# Fitting an antibody to a bacterial spore protein

How does a binder grip a surface where carboxylates and amides lie among hydrophobic side chains? Covering a leucine is usually profitable, but covering a glutamate strips away water whose hydrogen bonds must be replaced. That is the problem posed by the strands and adjoining loop of this target, small, acid-soluble spore protein H from Bacillaceae.

Target sequence: MRQEVIIIDIQRAQEIMNATNKINVHYRGIPVYLQEVHTNTKTATILPLDELNNEQVVDLDGLFETGP

The binder is an antibody Fv with a heavy chain (HC) and a light chain (LC), each numbered sequentially rather than by an antibody scheme.

Starting design: VH: EVQLVESGGGLVQPGGSLRLSCAASGFTFSSYTMHWVRQAPGKGLEWVASIRGYSGSTSYADSVKGRFTISADTSKNTAYLQMNSLRAEDTAVYYCARSGPIYVSGGSSAYAIEYWGQGTLVTVSS VL: DIQMTQSPSSLSASVGDRVTITCRASQSDLSSYAWYQQKPGKAPKLLIYSADKLQSGVPSRFSGSRSGTDFTLTISSLQPEDFATYYCQQTDLKHLIWTFGQGTKVEIK

Folding the sequences together gives this model.
């Protein structure tokens, strides 16, 4: 079964951070928590779900949303 | 080597203002979170404020919101705490502190404080 | 607002004793935990981060563990240099709020 991959722009990233339900986000195949969006640099602060203290700043281009 | 040097502590009257500085060396602010943590005489540790070096975003303890402002000057590698409307309960040693690095696999302590300054005493008294 | 309840507030122990300090958080969702040691007149020192990971340069007699919202620091064989005050700390990763426990003073018996 093919999963839909949804491009995450700045507005969608902000919606994901504020959502009351869990929205699955991946960075280069790794599940992450989207912690903060930096609109001026088009980057985001992410936490790998298996290593929550490993905070990283990545380009939004590398983030994608998957369904449940 | 990482060094954090606080300055600007002293005696101030209630309702007054004071600005603390934290001169940092051995690292660049943009990859770290800086904190102020205080300790009243004979009491425990209390987190006061944080500023994220990459984004400039800030967070504050409820006890200081609206009165204190954390800021950073990345060109000087210096963090600041502007303290306004000071109260007796703000009397404490104020530590400048730094979390671990943002990008380190397996060794990251980004949400723990790896380095602390020596502290600077703020006394709020008539 | 997160509360960290640390117990005991103080304890007396002898060199060689196994010492256990517990911290309970008021919430556990999306949080990170750490332990610090502080000696009189000195800044705190990080011992444990990410609940159970030992900071570089910290002796292996220190360990951390987690069960739900309960957080434990264990010193397997207390040494003379371990008489200090210990603090747990939580970071709420959603709101970026940092909270310390009240501290536990470990004293020589």
């Amino acid at each position: 079964m093919r999963q839909e991959v949804i491009i995450i722009d700045i507005q969608r990233a902000q919606e994901i951070m504020n959502a009351t339900n869990k929205i699955n986000v991946h960075y280069r195949g790794i599940p992450v928590y989207l912690q903060e969006v930096h609109t001026n640099t088009k980057t985001a602060t992410i936490l790998p779900l298996d290593e929550l203290n490993n905070e990283q700043v990545v380009d939004l281009d590398g983030l994608f949303e998957t369904g449940p | 080597e990482v060094q954090l040097v606080e300055s600007g502590g002293g005696l101030v009257q209630p309702g007054g203002s004071l600005r603390l500085s934290c001169a940092a060396s051995g690292f660049t602010f943009s990859s770290y979170t800086m904190h102020w943590v205080r300790q009243a005489p004979g009491k425990g540790l209390e987190w006061v404020a944080s500023i994220r070096g990459y984004s400039g975003s800030t967070s504050y303890a409820d006890s200081v919101k609206g009165r204190f402002t954390i800021s950073a000057d990345t060109s000087k590698n210096t963090a600041y705490l502007q303290m306004n409307s000071l109260r007796a309960e703000d009397t404490a040693v104020y530590y400048c502190a730094r979390s671990g690095p943002i990008y380190v696999s397996g060794g990251s302590s980004a949400y723990a404080i790896e380095y602390w300054g020596q502290g600077t005493l703020v006394t709020v008294s008539s | 607002d997160i509360q960290m309840t640390q117990s005991p507030s103080s304890l007396s122990a002898s060199v060689g004793d196994r010492v256990t300090i517990t911290c309970r958080a008021s919430q556990s969702d999306l949080s990170s935990y750490a332990w610090y040691q502080q000696k009189p007149g000195k800044a705190p020192k990080l011992l444990i981060y990410s609940a159970d990971k030992l900071q570089s340069g910290v002796p292996s007699r220190f360990s951390g563990s987690r069960s739900g919202t309960d957080f434990t620091l264990t010193i397997s064989s207390l040494q003379p240099e371990d008489f200090a005050t210990y603090y747990c700390q939580q970071t709420d990763l959603k709101h970026l709020i940092w909270t310390f426990g009240q501290g536990t003073k470990v004293e020589i018996k």

All structures and outcomes here come from computation, not experiment. Each round makes replacements in the incumbent, the best design so far. The first incumbent is the starting design, which cannot be placed reliably on the target.

## Round 1: HC I to L at position 102 and S to L at position 105

Q: What consequence do HC I to L at position 102 and S to L at position 105 have for binding?

A: Predicted binding is essentially unchanged, so the incumbent stays. These CDR-H3 replacements reshape one hydrophobic side chain and add another, but neither design docks clearly enough to reveal contacts.

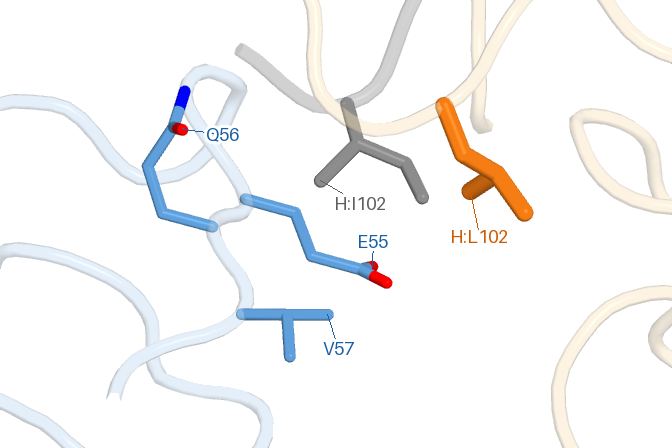
HC I to L at position 102, with the old side chain gray, the new one orange, and target E55, Q56 and V57 blue. In every panel, a dashed line is a polar contact in that particular model; the description keeps to bonds found in a majority of the models.

## Round 2: HC Y to H at position 54

Q: Is HC Y to H at position 54 favourable or unfavourable for binding?

A: Neither; it is predicted to be neutral and is not kept. With this smaller, more polar ring in CDR-H2, the binding mode remains uncertain.

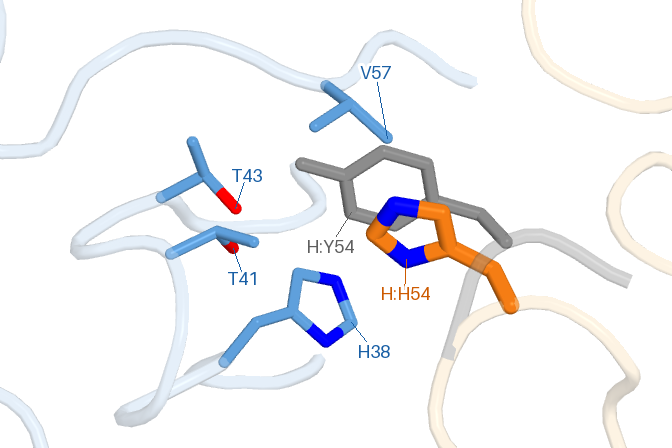
HC Y to H at position 54, with target H38, T41, T43 and V57.

## Round 3: HC Y to M at position 103

Q: Does HC Y to M at position 103 make a stronger binder than the incumbent, or a weaker one?

A: A stronger one, by prediction, and it becomes the incumbent. A defined complex emerges, in which this CDR-H3 residue forms a backbone-to-backbone hydrogen bond with target E55 and rests against target Q56 and V57. Tyrosine has the same backbone, so flexible methionine presumably fits the strand better and lets the main chains meet.

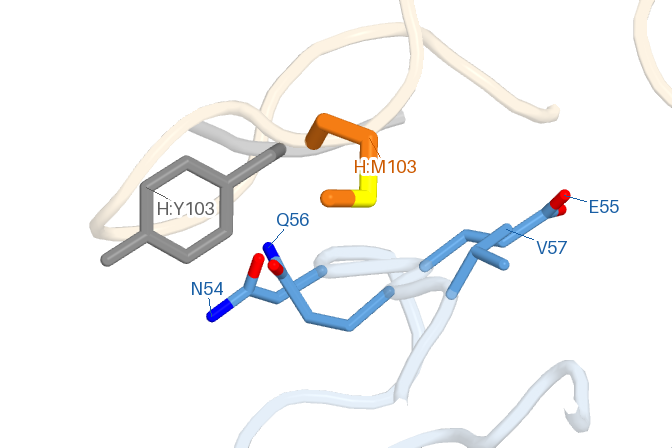
HC Y to M at position 103, with target N54, E55, Q56 and V57.

## Round 4: HC R to Y at position 52 and M to T at position 103

Q: Is HC R to Y at position 52, with M to T at position 103, an improvement or a regression?

A: A predicted regression, so both are dropped. In the incumbent, HC R52 of CDR-H2 forms salt bridges with target E36 and E55 and a hydrogen bond to target Q35. The variant has no dependable placement. Tyrosine lacks arginine's charge and threonine lacks methionine's reach, so either could be responsible.

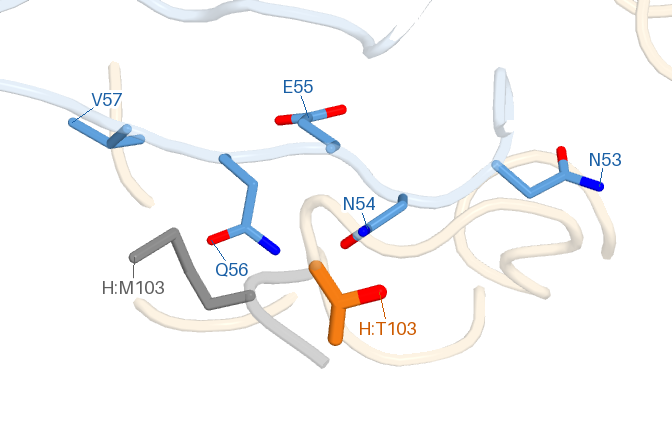
HC M to T at position 103, overlaid on the earlier pose, with target N53 through V57.

## Round 5: LC L to Y at position 96

Q: Does LC L to Y at position 96 sacrifice binding strength?

A: Yes, predicted strength falls, and leucine stays. Both side chains at this CDR-L3 position only graze target Q35, so the contacts do not explain the loss.

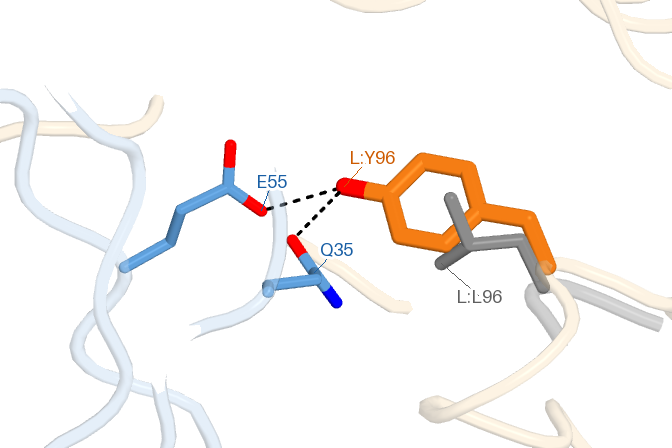
LC L to Y at position 96, with target Q35 and E55.

## Round 6: HC G to N at position 107

Q: What does HC G to N at position 107 do to binding?

A: Computed binding is about the same, and glycine stays. This CDR-H3 glycine brushes target N53 and N54, whereas asparagine finds no lasting partner. Nearby, HC V104 gains a backbone hydrogen bond to target Q56, without net benefit.

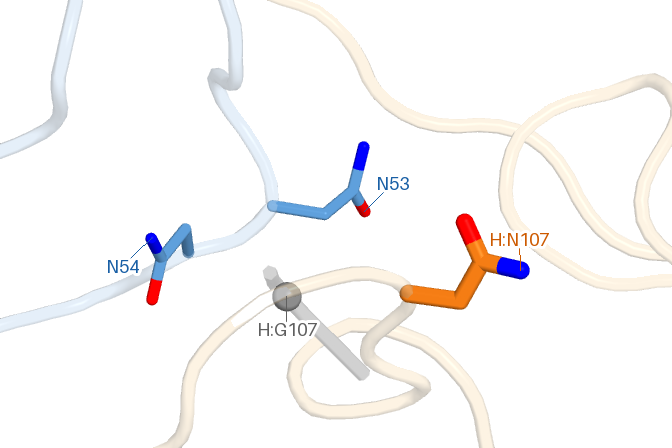
HC G to N at position 107, with target N53 and N54.

## Round 7: HC I to Y at position 102

Q: Would you call HC I to Y at position 102 favourable or unfavourable?

A: Unfavourable for predicted binding, so it is discarded. Both residues lie against target E55, and HC S55 even gains a hydrogen bond to target E36. The contacts leave the decline unexplained, though the ring may be awkward to accommodate.

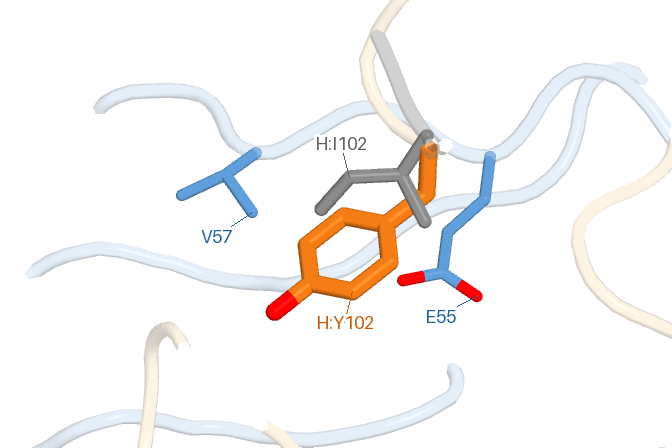
HC I to Y at position 102, with target E55 and V57.

## Round 8: LC L to W at position 93 and K to P at position 94

Q: Which better describes the variant with LC L to W at position 93 and K to P at position 94: stronger or weaker?

A: Far weaker, as modelled, and the incumbent stands. In CDR-L3, LC L93 nestles against target L47 and L52 and makes a backbone hydrogen bond to target Q35, while LC K94 skims target Y33. The variant no longer docks convincingly. Tryptophan may crowd the leucine patch, or proline may distort the loop.

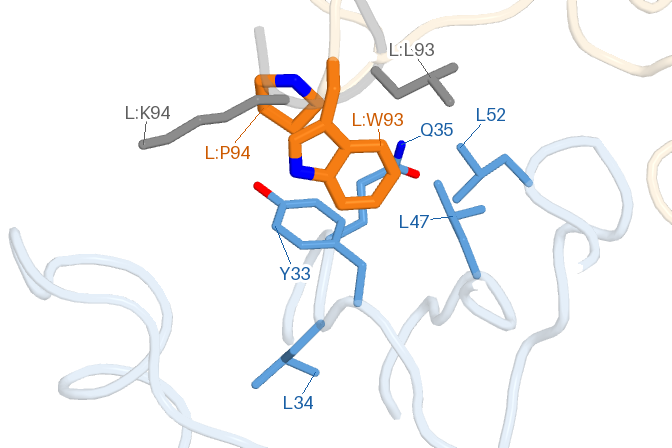
LC L to W at position 93 and K to P at position 94, overlaid on the earlier pose, with target Y33, Q35, L47 and L52.

## Round 9: HC V to D at position 104 and LC K to L at position 94

Q: Are HC V to D at position 104 and LC K to L at position 94 together an improvement or a regression?

A: A large predicted regression, and neither is kept. HC V104 lightly contacts target N54 and Q56, and LC K94 only just reaches target Y33, yet the variant loses its defined pose. Aspartate might be repelled by this acidic site, and removing lysine also makes the binder more negative, but their effects cannot be separated.

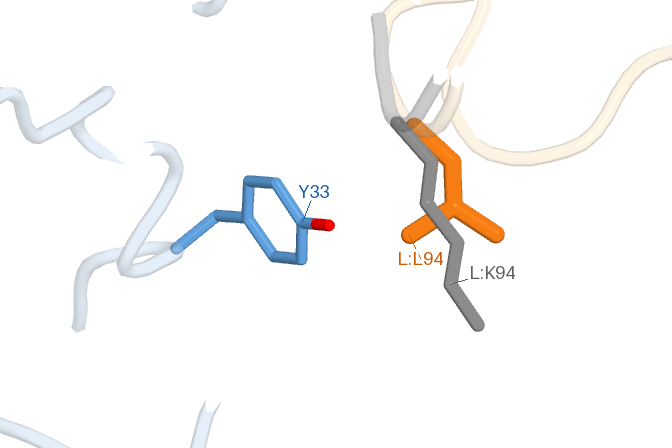
LC K to L at position 94, overlaid on the earlier pose, with target Y33.

## Round 10: HC I to F at position 102

Q: Does HC I to F at position 102 cost binding strength?

A: Yes, computed strength drops, so isoleucine remains. Its packing against target E55 gives way to an uncertain placement. Since tyrosine also lost ground, this position seems ill suited to aromatic rings.

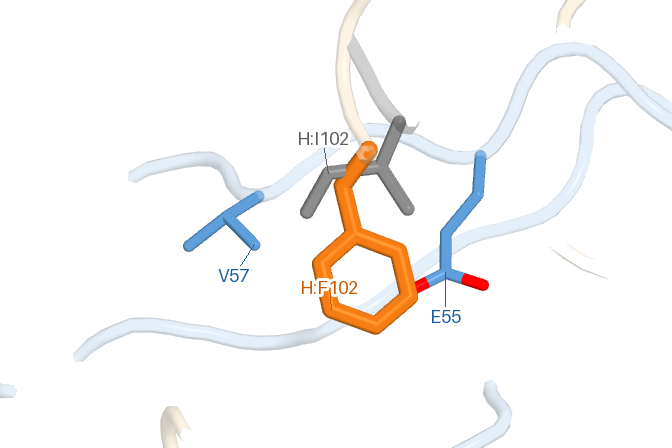
HC I to F at position 102, with target E55 and V57.

## Round 11: HC S to N at position 108

Q: What consequence does HC S to N at position 108 have for binding?

A: Little or none is predicted, and serine stays. This CDR-H3 serine grazes target N53, and asparagine adds only a faint contact with target N54, probably too marginal to matter.

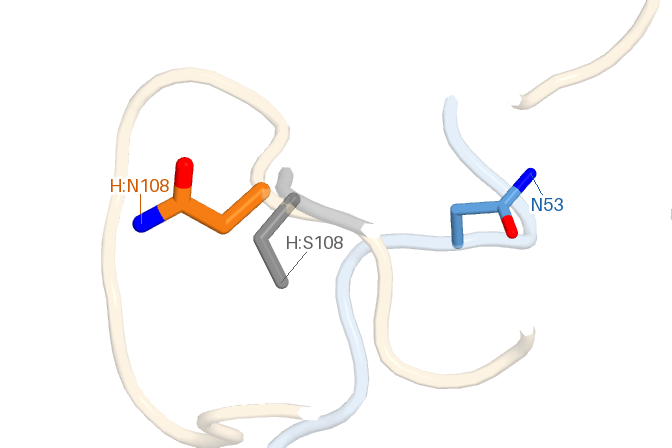
HC S to N at position 108, with target N53.

## Round 12: HC Y to G at position 111

Q: Is HC Y to G at position 111 favourable or unfavourable?

A: Strongly unfavourable for modelled binding, so tyrosine is retained. This CDR-H3 residue hydrogen-bonds to target Q35 and E55 and presses against target L47, N53 and E55. With glycine, no clear complex is found. Tyrosine appears valuable because it covers surface while also satisfying polar groups, and glycine may loosen the loop as well.

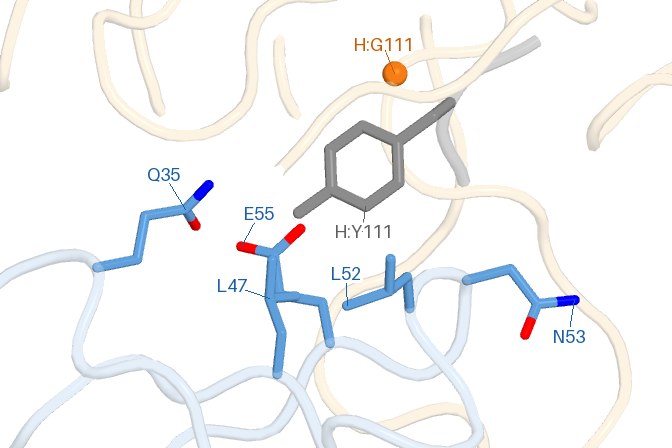
HC Y to G at position 111, with target Q35, L47, N53 and E55.

## Round 13: HC Y to M at position 54

Q: Does HC Y to M at position 54 give a stronger binder or a weaker one?

A: A weaker one is predicted, and the incumbent holds. Tyrosine leans on target H38 and V57, while the methionine variant has no settled orientation. A flat ring may suit this surface better than a flexible chain. Histidine looked neutral, but was tried before the design had a defined pose.

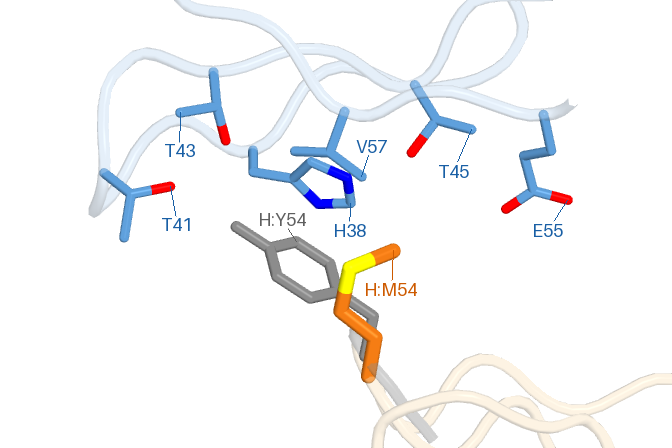
HC Y to M at position 54, with target H38, T45, E55 and V57.

## Round 14: HC S to R at position 105

Q: In terms of binding, is HC S to R at position 105 an improvement or a regression?

A: Neither; it is predicted to perform on par and is not adopted. Serine has a glancing contact with target N54, and arginine makes no consistent contact. Positive charge without a partner apparently earns little, even at an acidic site.

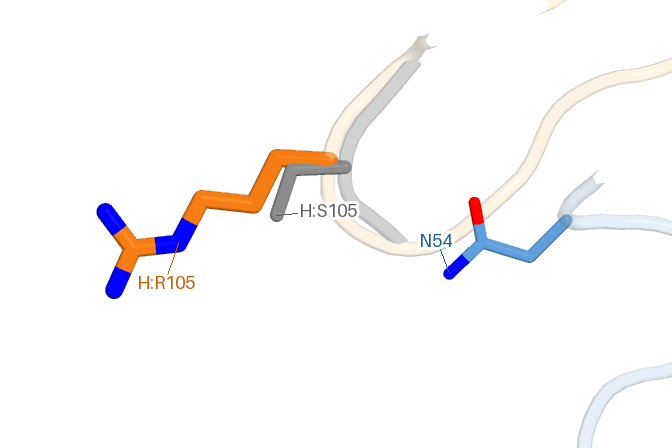
HC S to R at position 105, with target N54.

## Round 15: LC L to M at position 30 and L to R at position 96

Q: Do LC L to M at position 30 and L to R at position 96 sacrifice binding strength?

A: No, predicted strength improves, and both enter the incumbent. In CDR-L1, methionine covers target Y33 and L52 as leucine did. At LC position 96, arginine turns a slight touch on target Q35 into packing and adds a salt bridge with target E36. That charge pair is a plausible cause, although neither replacement is tested alone.

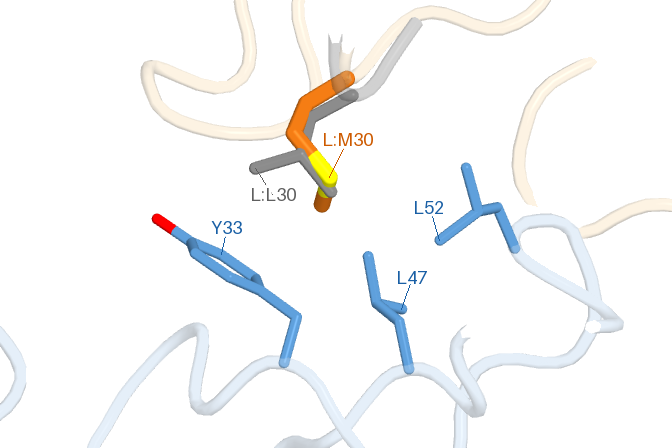
LC L to M at position 30, with target Y33, L47 and L52.

## Round 16: HC S to G at position 105

Q: How does HC S to G at position 105 affect binding?

A: Binding is predicted to weaken, so serine stays. In the present incumbent it hydrogen-bonds to target E51, whereas glycine merely brushes target N54. HC M103 also loses its backbone bond to target E55 and its packing on target Q56. Leucine and arginine were tolerated in earlier designs, so glycine's flexibility may matter as much as the missing hydroxyl.

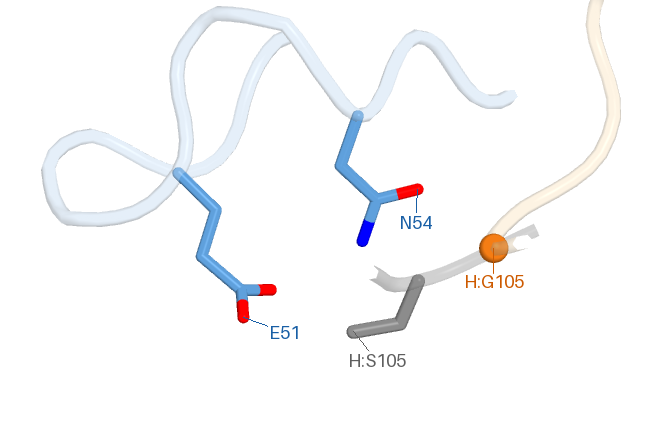
HC S to G at position 105, with target E51 and N54.

## Round 17: LC S to L at position 32

Q: Is LC S to L at position 32 favourable or unfavourable for binding?

A: Favourable, by prediction, and it is carried forward. This CDR-L1 position trades a hydrogen bond to target N53 for packing against target L52 and N53. LC S50 also loses its bond to target N53, and LC K94 its packing on target Y33, but HC S108 gains a backbone hydrogen bond to target N53. The benefit may come from covering hydrophobic surface while that asparagine still has a polar partner.

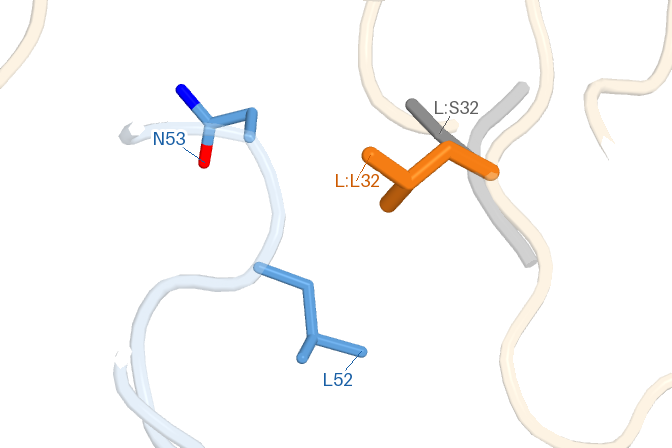
LC S to L at position 32, with target L52 and N53.

## What this target wants from a binder

The best design combines HC Y to M at position 103 with LC L to M at position 30, S to L at position 32 and L to R at position 96. It is predicted to bind far better than the start, with moderate confidence in the modelled interface.

Final design: VH: EVQLVESGGGLVQPGGSLRLSCAASGFTFSSYTMHWVRQAPGKGLEWVASIRGYSGSTSYADSVKGRFTISADTSKNTAYLQMNSLRAEDTAVYYCARSGPIMVSGGSSAYAIEYWGQGTLVTVSS VL: DIQMTQSPSSLSASVGDRVTITCRASQSDMSLYAWYQQKPGKAPKLLIYSADKLQSGVPSRFSGSRSGTDFTLTISSLQPEDFATYYCQQTDLKHRIWTFGQGTKVEIK

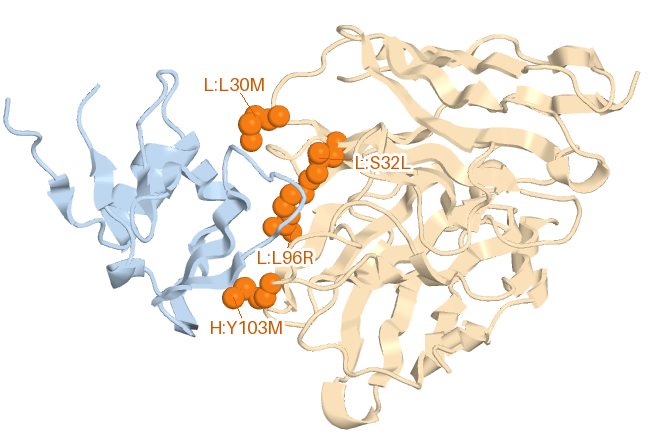
The whole final complex, with the target pale blue, the binder pale orange, and side chains that differ from the start as orange spheres.

The predictions favour positive charge where it can pair directly: HC R52 with target E36 and E55, and LC R96 with target E36. They favour tyrosines that both pack and hydrogen-bond, with HC Y111 bonding to target Q35 and E55, and HC Y54 to target T45 and E55.

In CDR-H3, they favour an aliphatic side chain at HC position 102, methionine at 103 with its backbone paired to target E55, and serine over glycine at 105, beside target E51. The target's hydrophobic patch of Y33, L47 and L52 is met by nonaromatic, hydrophobic LC M30, L32 and L93.

They argue against aromatic rings at HC position 102, methionine at HC position 54, glycine at HC positions 105 and 111, and tyrosine at LC position 96. More tentatively, since these came in paired replacements, they also discourage extra bulk or proline at LC positions 93 and 94, and added negative charge facing this acidic site.